# Mutating a minibinder against a Pseudovibrio DUF4265 protein

The target is a DUF4265 domain-containing protein from Pseudovibrio, possibly a single domain of it. Its site spans strand, helix and loop residues, mixing many acidic side chains with a few hydrophobic ones.

Target sequence: MTSPRDIFEISLPLNPQDWHGYTSEQVWASAVGDGRYKLENTPFFAHGLALGDVVRARKSKGKLLFEAVMTPSGHATYRIIIEDEASPEEVNQFWGRLDALGCTCEDIEGDLPLFSIDVPPGIDLDTVRARLQEGEDYGVWSFEEACCPA

Starting binder, 93 residues: MKTLEEEVNEFMREIYREARKATSFEEARKLRRKFVKFARELNKKEYDKEDIKKEIKILEEQYKATKEAEIRNKSFLLNLYSNAIYRLKRKLK

Here is the predicted structure of the unmutated complex.
């Protein structure tokens, strides 16, 4: 995160009929002009968005509402849900394989064992998916893809 | 003994029906666990490569139809179809 002076909260629409029950999710973004914002963290529920995407948002009733992705960043977004039976040592072992590739993660605050994973541009997505599948097959997590360039 | 097509499509039909009813994190997590258990058993079995190619095509058609549908938990289901397709493609190597 760079200067906090230009950090804004953008509301991402969600379908409340989905399993999570939410109507929206908030993400941090920095202004880049002309109603455009660069995402500064990775969403936990929204699909089709990644860290660093430049999006258009409009002000409505004191909130910034997401409208469209204007410039994709080239990052990908995955999510993992840690299994209750997995030991911290096992999780760290499988996470270490993704960390070694340059992936980072952010945990959702609260009781959910959910992590959002950012994959910077230039990392081989086939390798990332293989490492995620290894953890799933071993039983330490399940995963999903939320945004994948190309 | 069921064919690959019967085994996978019957299972995915069941998952599809259940996903349309899931309204909580725990319900969705339970369905994902059910899918992973099925997928691990599928990994262990050997199938004719032409049967695998046929089933991948069927799943890709189901993925496309689901993407166009107005249904609950669409993204959740799309990810399960994608996972199944990925696993079957690995069997072709």
């Amino acid at each position: 995160m760079t200067s906090p002076r230009d950090i804004f909260e953008i509301s991402l629409p969600l379908n409340p009929q989905d399993w999570h029950g939410y109507t929206s999710e908030q993400v941090w973004a920095s202004a880049v002009g002309d109603g455009r914002y660069k995402l500064e963290n990775t969403p936990f529920f929204a699909h089709g968005l990644a860290l660093g995407d430049v999006v258009r948002a409009r002000k409505s009733k004191g909130k910034l509402l997401f409208e469209a992705v204007m410039t994709p960043s080239g990052h990908a977004t995955y999510r993992i849900i840690i299994e209750d039976e997995a030991s911290p040592e096992e999780v760290n072992q499988f996470w270490g394989r993704l960390d070694a590739l340059g992936c980072t993660c952010e945990d959702i605050e609260g009781d959910l064992p959910l992590f959002s994973i950012d994959v910077p541009p230039g990392i081989d997505l086939d390798t990332v998916r293989a490492r995620l599948q290894e953890g799933e097959d071993y039983g330490v997590w399940s995963f999903e893809e939320a945004c994948c360039p190309a | 003994m069921k064919t690959l097509e019967e085994e996978v499509n019957e299972f995915m039909r069941e998952i599809y029906r259940e996903a349309r009813k899931a309204t909580s994190f725990e319900e969705a997590r339970k369905l994902r666990r059910k899918f992973v258990k099925f997928a691990r058993e599928l990994n262990k079995k050997e199938y004719d490569k032409e049967d695998i190619k046929k089933e991948i095509k069927i799943l890709e058609e189901q993925y496309k139809a689901t993407k166009e549908a107005e249904i609950r938990n669409k993204s959740f289901l799309l990810n399960l179809y994608s996972n199944a397709i990925y696993r079957l493609k690995r069997k072709l190597k």

All structures and changes in binding here come from prediction, not from experiment. The binder meets the target mainly through helices 2 and 4 and the loops before them. Each round mutates the parent sequence, meaning the best binder so far.

## Round 1: F25I and R87Y

Binder Phe25, in helix 2, nestles against target Trp19, Ile81, Leu112 and Pro113. Binder Arg87, in helix 4, forms salt bridges with target Glu136 and Asp137.

The result is a large predicted loss, and the parent sequence stays. The variant cannot be placed reliably on the target. Shrinking a hydrophobic anchor and removing a complementary charge could each be responsible.

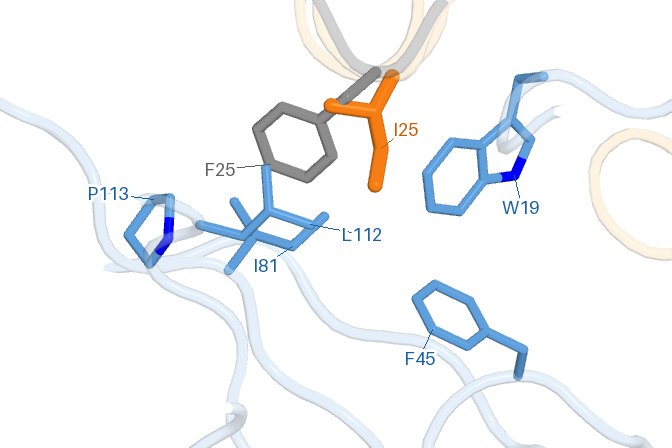
F25I overlaid on the parent's pose, with the old side chain gray, the new one orange, and target Trp19, Phe45, Ile81, Leu112 and Pro113 blue. Here and below, any dashes link polar atoms that lie close in one sampled model; the text counts only contacts that most of the models share.

## Round 2: A28F and S75G

Binder Ala28 (helix 2) rests on target Trp19, and binder Ser75 (helix 4) on target His47.

The pair is predicted to weaken binding greatly and is dropped. The phenylalanine reaches target Ile81 as well as Trp19, while the glycine only grazes target His47. The ring may crowd a tight space, or glycine may loosen the helix.

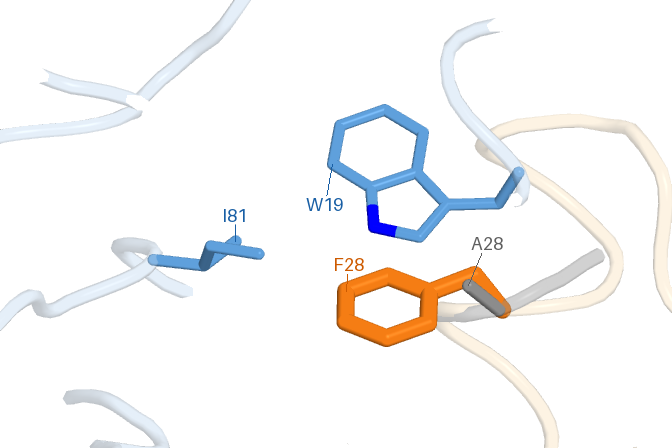
A28F beside target Trp19 and Ile81.

## Round 3: R40K, K67E and R90Q

Binder Arg40 (helix 2) hydrogen-bonds to the backbone of target Glu136 and Asp137. Binder Arg90 (helix 4) brushes target Gln133 and Asp137, while binder Lys67 (helix 3) has no lasting contact.

This variant is expected to be a stronger binder and becomes the parent sequence. The new lysine keeps the backbone bond to target Asp137, and the glutamine hydrogen-bonds to target Gln133. Turning a glancing contact into a defined polar one may help, though no mutation is tested alone.

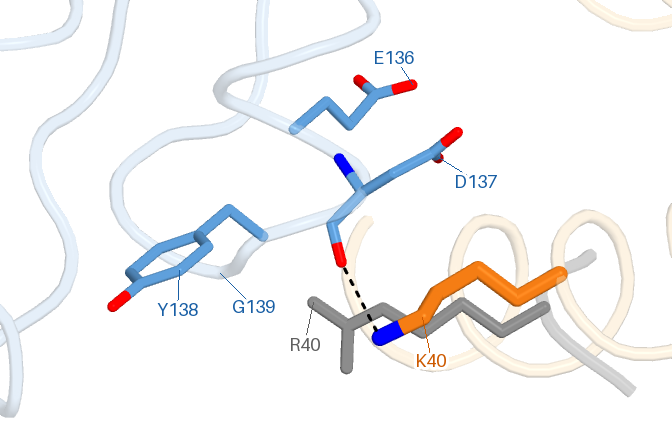
R40K with target Glu136, Asp137, Tyr138 and Gly139.

## Round 4: R33V, R87H and K93R

Binder Arg33 (helix 2) pairs with target Glu83. Binder Arg87 pairs with target Glu136 and Asp137 and now also lies against Gln133. The binder's terminal Lys93 has no regular partner.

By the model, the variant is far less likely to bind, so it is discarded. No dependable complex emerges, plausibly because both interface helices give up a positive charge facing acidic residues.

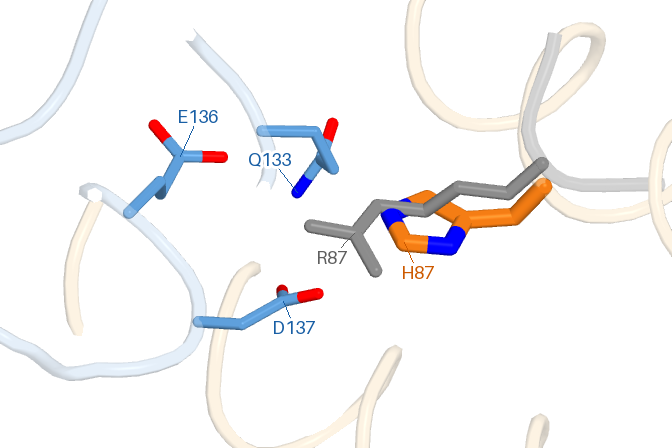
R87H near target Gln133, Glu136 and Asp137.

## Round 5: R29L, K40R and T66I

Binder Arg29 (helix 2) lies on target Ile81, bonds to the Ile82 backbone and forms a salt bridge with Asp84. Binder Lys40 holds the backbone of target Asp137, and binder Thr66 (helix 3) is off the interface.

These mutations are predicted to be very damaging and are not kept. The restored arginine makes the same contacts as the lysine, but the leucine only skims target Ile81, Glu83 and Ser142. Hydrogen bonds to target Asp18 and Gln133 also disappear. Losing the polar contacts of binder Arg29 is the likeliest cause.

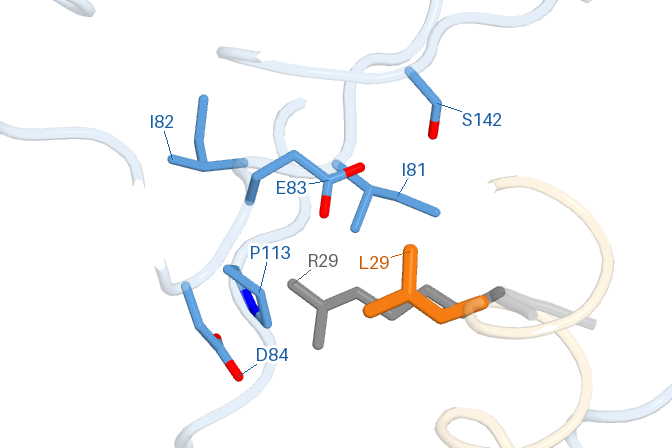
R29L among target Ile81, Ile82, Glu83, Asp84 and Ser142.

## Round 6: N73H and R87K

Binder Asn73, in the loop before helix 4, makes backbone-mediated hydrogen bonds with target Asp18 and Trp19 and leans on that tryptophan. Binder Arg87 bridges target Glu136 and Asp137.

A large predicted loss leaves the parent sequence unchanged, and the binding mode is uncertain. Lysine preserves the charge, which suggests that arginine's reach and shape matter, that histidine fits the loop poorly, or both.

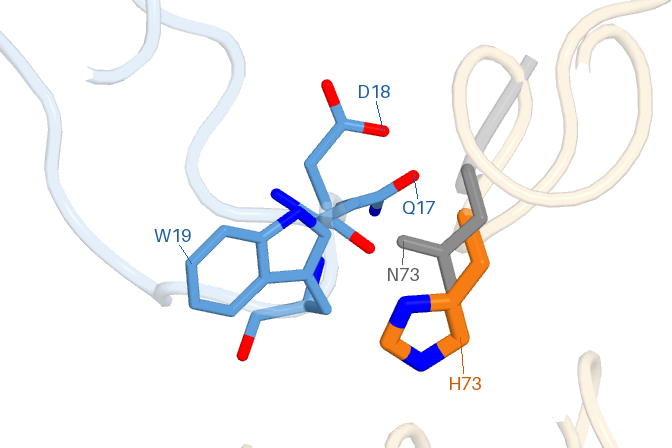
N73H with target Gln17, Asp18 and Trp19.

## Round 7: S24I and R87T

Binder Ser24, just before helix 2, lightly touches target Trp19. Binder Arg87 engages target Gln133, Glu136 and Asp137.

The variant is expected to be a much weaker binder and is set aside. Its position on the target is unresolved. Threonine is short and neutral, so lost salt bridges are a reasonable explanation, although the isoleucine may contribute.

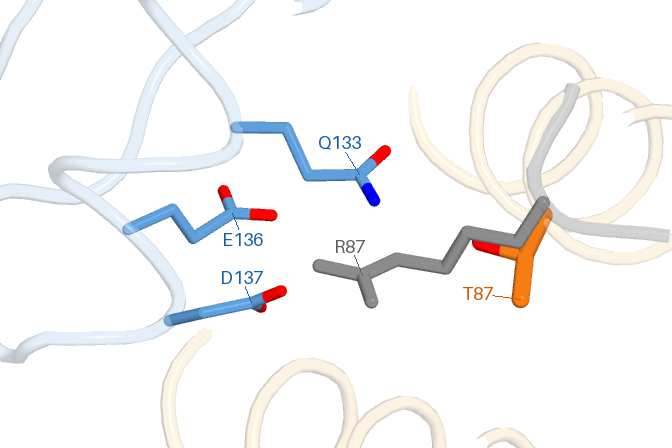
R87T overlaid on the parent's pose, with target Gln133, Glu136 and Asp137.

## Round 8: R72L and N79K

Binder loop residue Arg72 lies along target Gln17 and bonds to its backbone. Binder Asn79 (helix 4) sits against target Glu144 and Glu145, bonding to the latter's backbone.

The pair is predicted to weaken binding sharply and is rejected. Without a trustworthy complex the cause is unclear, but adding a positive charge beside glutamates does not appear to offset what is lost.

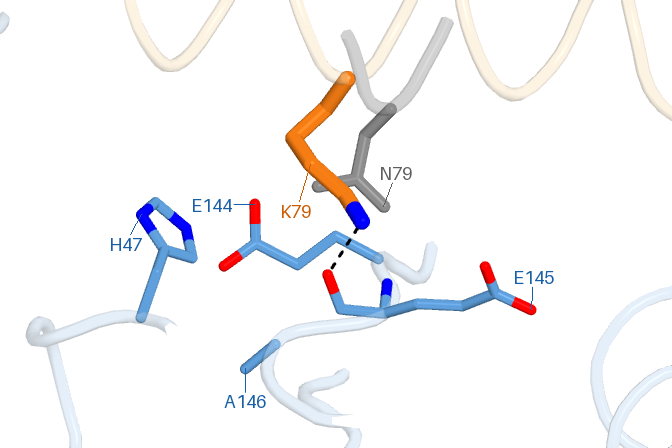
N79K with target His47, Glu144, Glu145 and Ala146.

## Round 9: R72H and Y86Q

Binder Arg72 contacts target Gln17. Binder Tyr86 (helix 4) rests on target Arg129 and bonds to the backbone of target Asp126.

The changes are predicted to be tolerated, with no clear gain, so the parent sequence stays. The histidine still touches target Gln17 without the hydrogen bond, and the glutamine makes no persistent contact. Neither original side chain seems essential, which casts suspicion on N79K in round 8.

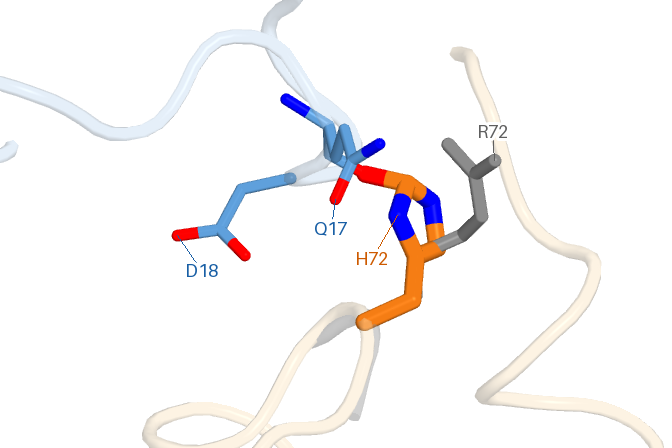
R72H beside target Gln17 and Asp18.

## Round 10: K40I, S75L and R87Y

Binder Lys40 bonds to the backbone of target Asp137, binder Ser75 touches target His47, and binder Arg87 pairs with target Glu136 and Asp137.

The model makes this variant far less likely to bind, and it is dropped. The isoleucine and leucine still touch their partners, and the tyrosine hydrogen-bonds to target Gln133 and Asp137. However, the salt bridges go, as do hydrogen bonds from binder positions 40, 73, 83 and 90. Neutral contacts probably cannot replace positive charge at this acidic patch.

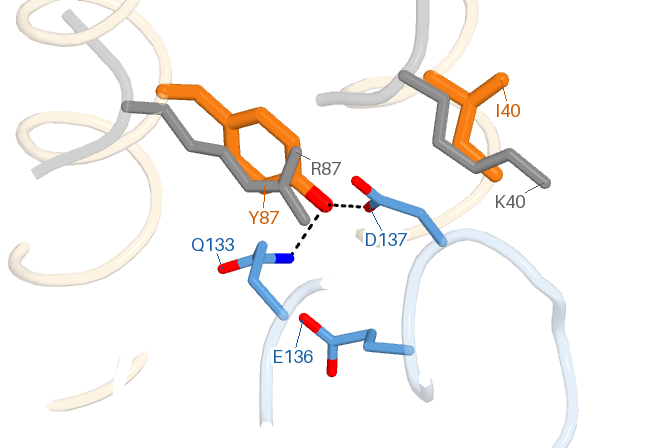
R87Y and K40I with target Gln133, Glu136 and Asp137.

## Round 11: N43Q and Y86F

Binder Asn43 (helix 2) grazes target Gln133 and Asp137. Binder Tyr86 touches target Arg129 and bonds to the Asp126 backbone.

The outcome is a predicted gain, and both mutations enter the parent sequence. The glutamine has no stable contact, while the phenylalanine lies against target Asp126, Arg129 and Ala130. Without its hydroxyl, the ring may settle better on the target helix, though N43Q could share the credit.

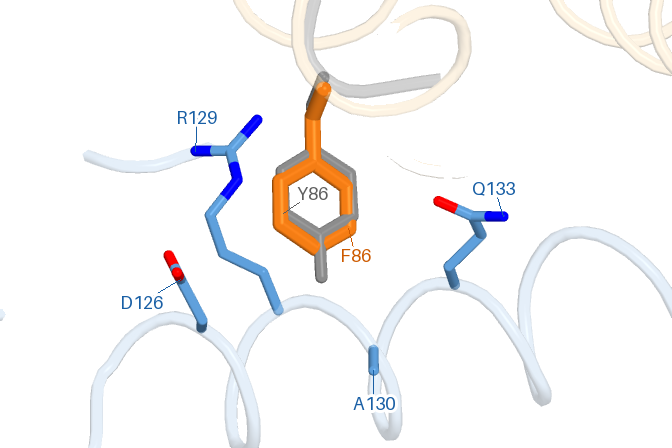
Y86F with target Asp126, Arg129, Ala130 and Gln133.

## Round 12: S24N and E70D

In the binder's loops, Ser24 brushes target Trp19 and Glu70 has no consistent partner.

Predicted binding is essentially unchanged, and neither mutation is kept. The asparagine forms a backbone-to-backbone bond with target Trp19 and the aspartate just reaches target Gln17, while binder Ser82 loses its bond to target Arg129. These small shifts may cancel.

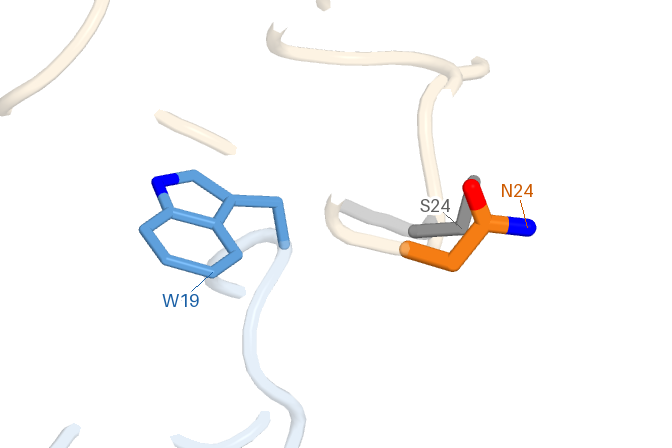
S24N beside target Trp19.

## Round 13: D48S and S75Y

Binder Asp48 is a loop residue off the interface, and binder Ser75 touches target His47.

Together the mutations are predicted to strengthen binding and are carried forward. The new serine stays out of contact, and the tyrosine lies against target His47. An aromatic ring plausibly offers histidine a broader surface, but removing a negative charge may also suit this acidic target.

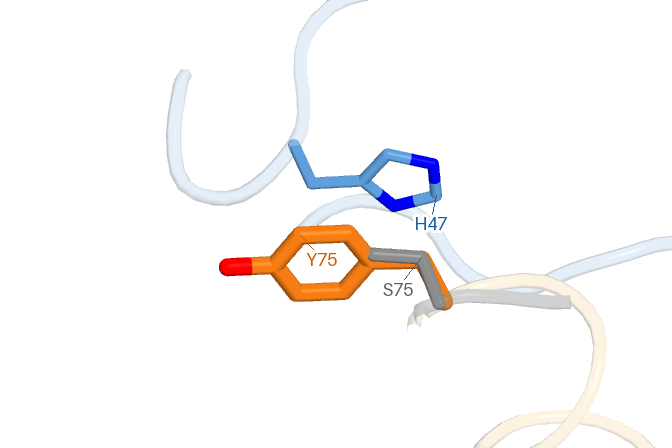
S75Y beside target His47.

## Round 14: F25V, R32F and N79D

Binder Phe25 sits among target Trp19, Ile81, Leu112 and Pro113. Binder Arg32 (helix 2) touches target Ser142, bonds to the Phe143 backbone and pairs with Glu144. Binder Asn79 contacts target Glu144 and Glu145.

The set is predicted to be highly damaging and is discarded. The valine reaches only target Trp19, and the new phenylalanine touches target Glu136 and Ser142 without arginine's polar bonds. The aspartate keeps the backbone bond to target Glu145 but puts negative charge beside glutamates. Any of these could hurt.

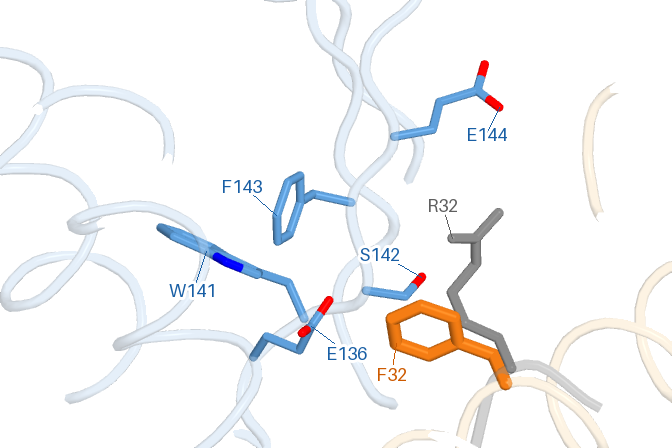
R32F with target Glu136, Trp141, Ser142, Phe143 and Glu144.

## Round 15: N73Q and F86Y

Binder Asn73 bonds to target Asp18 and Trp19, and binder Phe86 rests on target Asp126 and Arg129.

This variant is expected to be a weaker binder and is not retained. The glutamine keeps the bond to target Trp19 but merely touches Asp18, and the tyrosine contacts only target Arg129. Binder Arg72 also loses a bond to target Gln17. Both the longer amide and the restored hydroxyl may fit less well.

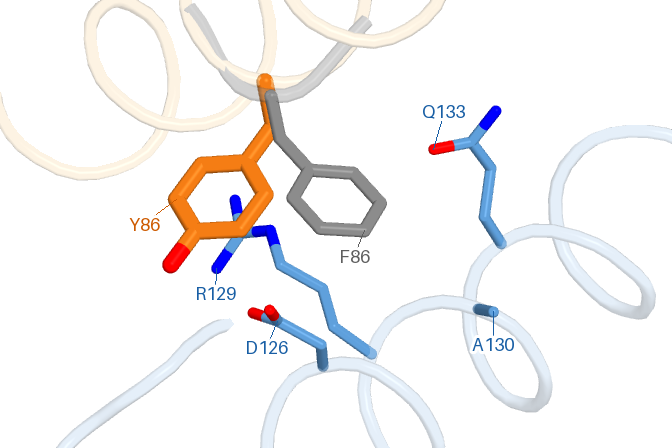
F86Y with target Asp126, Arg129, Ala130 and Gln133.

## Round 16: T23K and S24N

Binder loop residues Thr23 and Ser24 each skim target Trp19.

The pair is predicted to be tolerated without benefit, so the parent sequence stands. Both replacements remain in marginal contact with that tryptophan, suggesting that these positions lie at the rim of the interface.

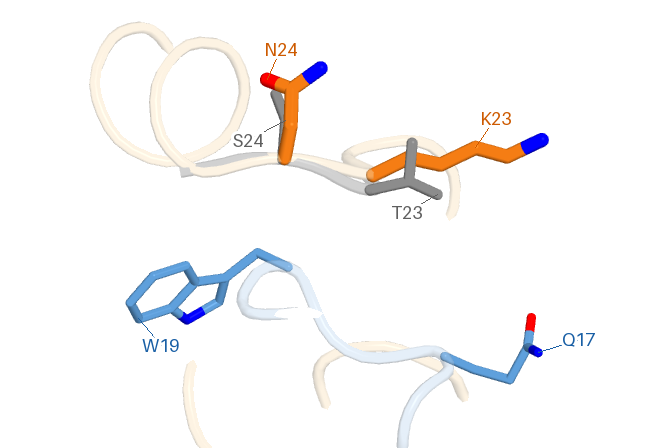
T23K and S24N near target Gln17 and Trp19.

## Round 17: R20E and D51A

Neither binder Arg20 (helix 1) nor Asp51 (helix 3) contacts the target consistently.

By the model, the variant is about as likely to bind as the parent sequence, which stays. The new residues are also off the interface, which probably explains why their charge matters little.

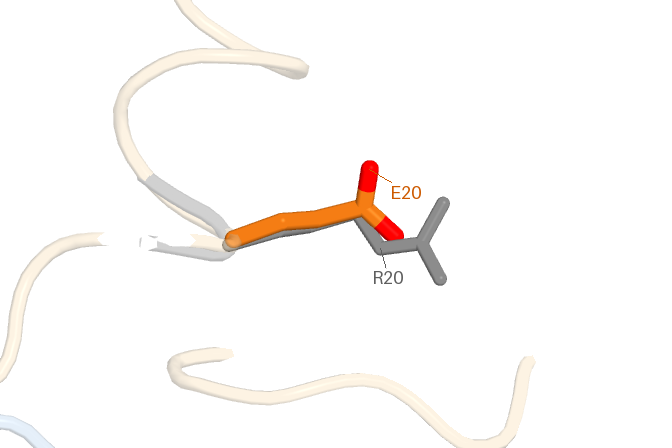
R20E, with no target residue near enough to draw.

## Round 18: N73T and Q90S

Binder Asn73 hydrogen-bonds to target Asp18 and Trp19, and binder Gln90 to target Gln133.

A large predicted loss follows, and the pair is dropped. Neither replacement holds a contact, and binder Arg32 shifts its salt bridge from target Glu144 to Glu136. The shorter side chains probably cannot reach their partners.

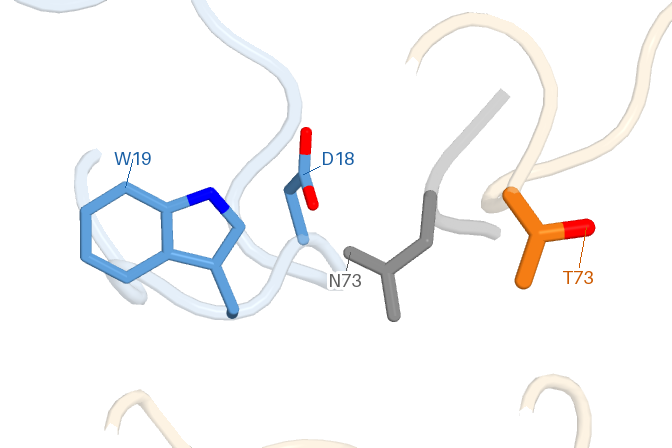
N73T beside target Asp18 and Trp19.

## The resulting design

The best design comes from round 13 and carries R40K, N43Q, D48S, K67E, S75Y, Y86F and R90Q. It is expected to be a much stronger binder than the start, and its interface is modelled with confidence.

Final sequence: MKTLEEEVNEFMREIYREARKATSFEEARKLRRKFVKFAKELQKKEYSKEDIKKEIKILEEQYKATEEAEIRNKYFLLNLYSNAIFRLKQKLK

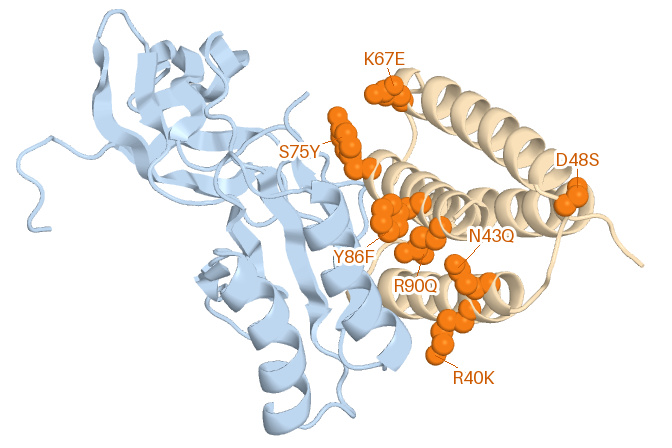
The final complex, with the target pale blue, the binder pale orange and side chains that differ from the start as orange spheres.

## What this target wants from a binder

The predictions favor long, positive side chains facing the target's acids. Binder Arg29 and Arg33 serve the patch at target Glu83 and Asp84, binder Arg32 meets target Glu144, and binder Lys40 and Arg87 cover target Glu136 and Asp137.

They also favor aromatic rings at binder positions 25, 75 and 86: phenylalanine in the cluster around target Trp19, tyrosine on target His47, and phenylalanine on target Asp126 and Arg129, although position 86 appears more forgiving. A small residue seems to suit binder position 28. Neutral amides at binder Asn73, Asn79, Asn83 and Gln90 supply hydrogen bonds.

Because mutations always come in groups, these assignments are inferences. Every variant that replaces binder Arg87 or Asn73 is a predicted loss, even with a similar side chain. The predictions also argue against trading interface arginines for hydrophobic residues, shrinking binder Phe25, or placing either charge at binder position 79.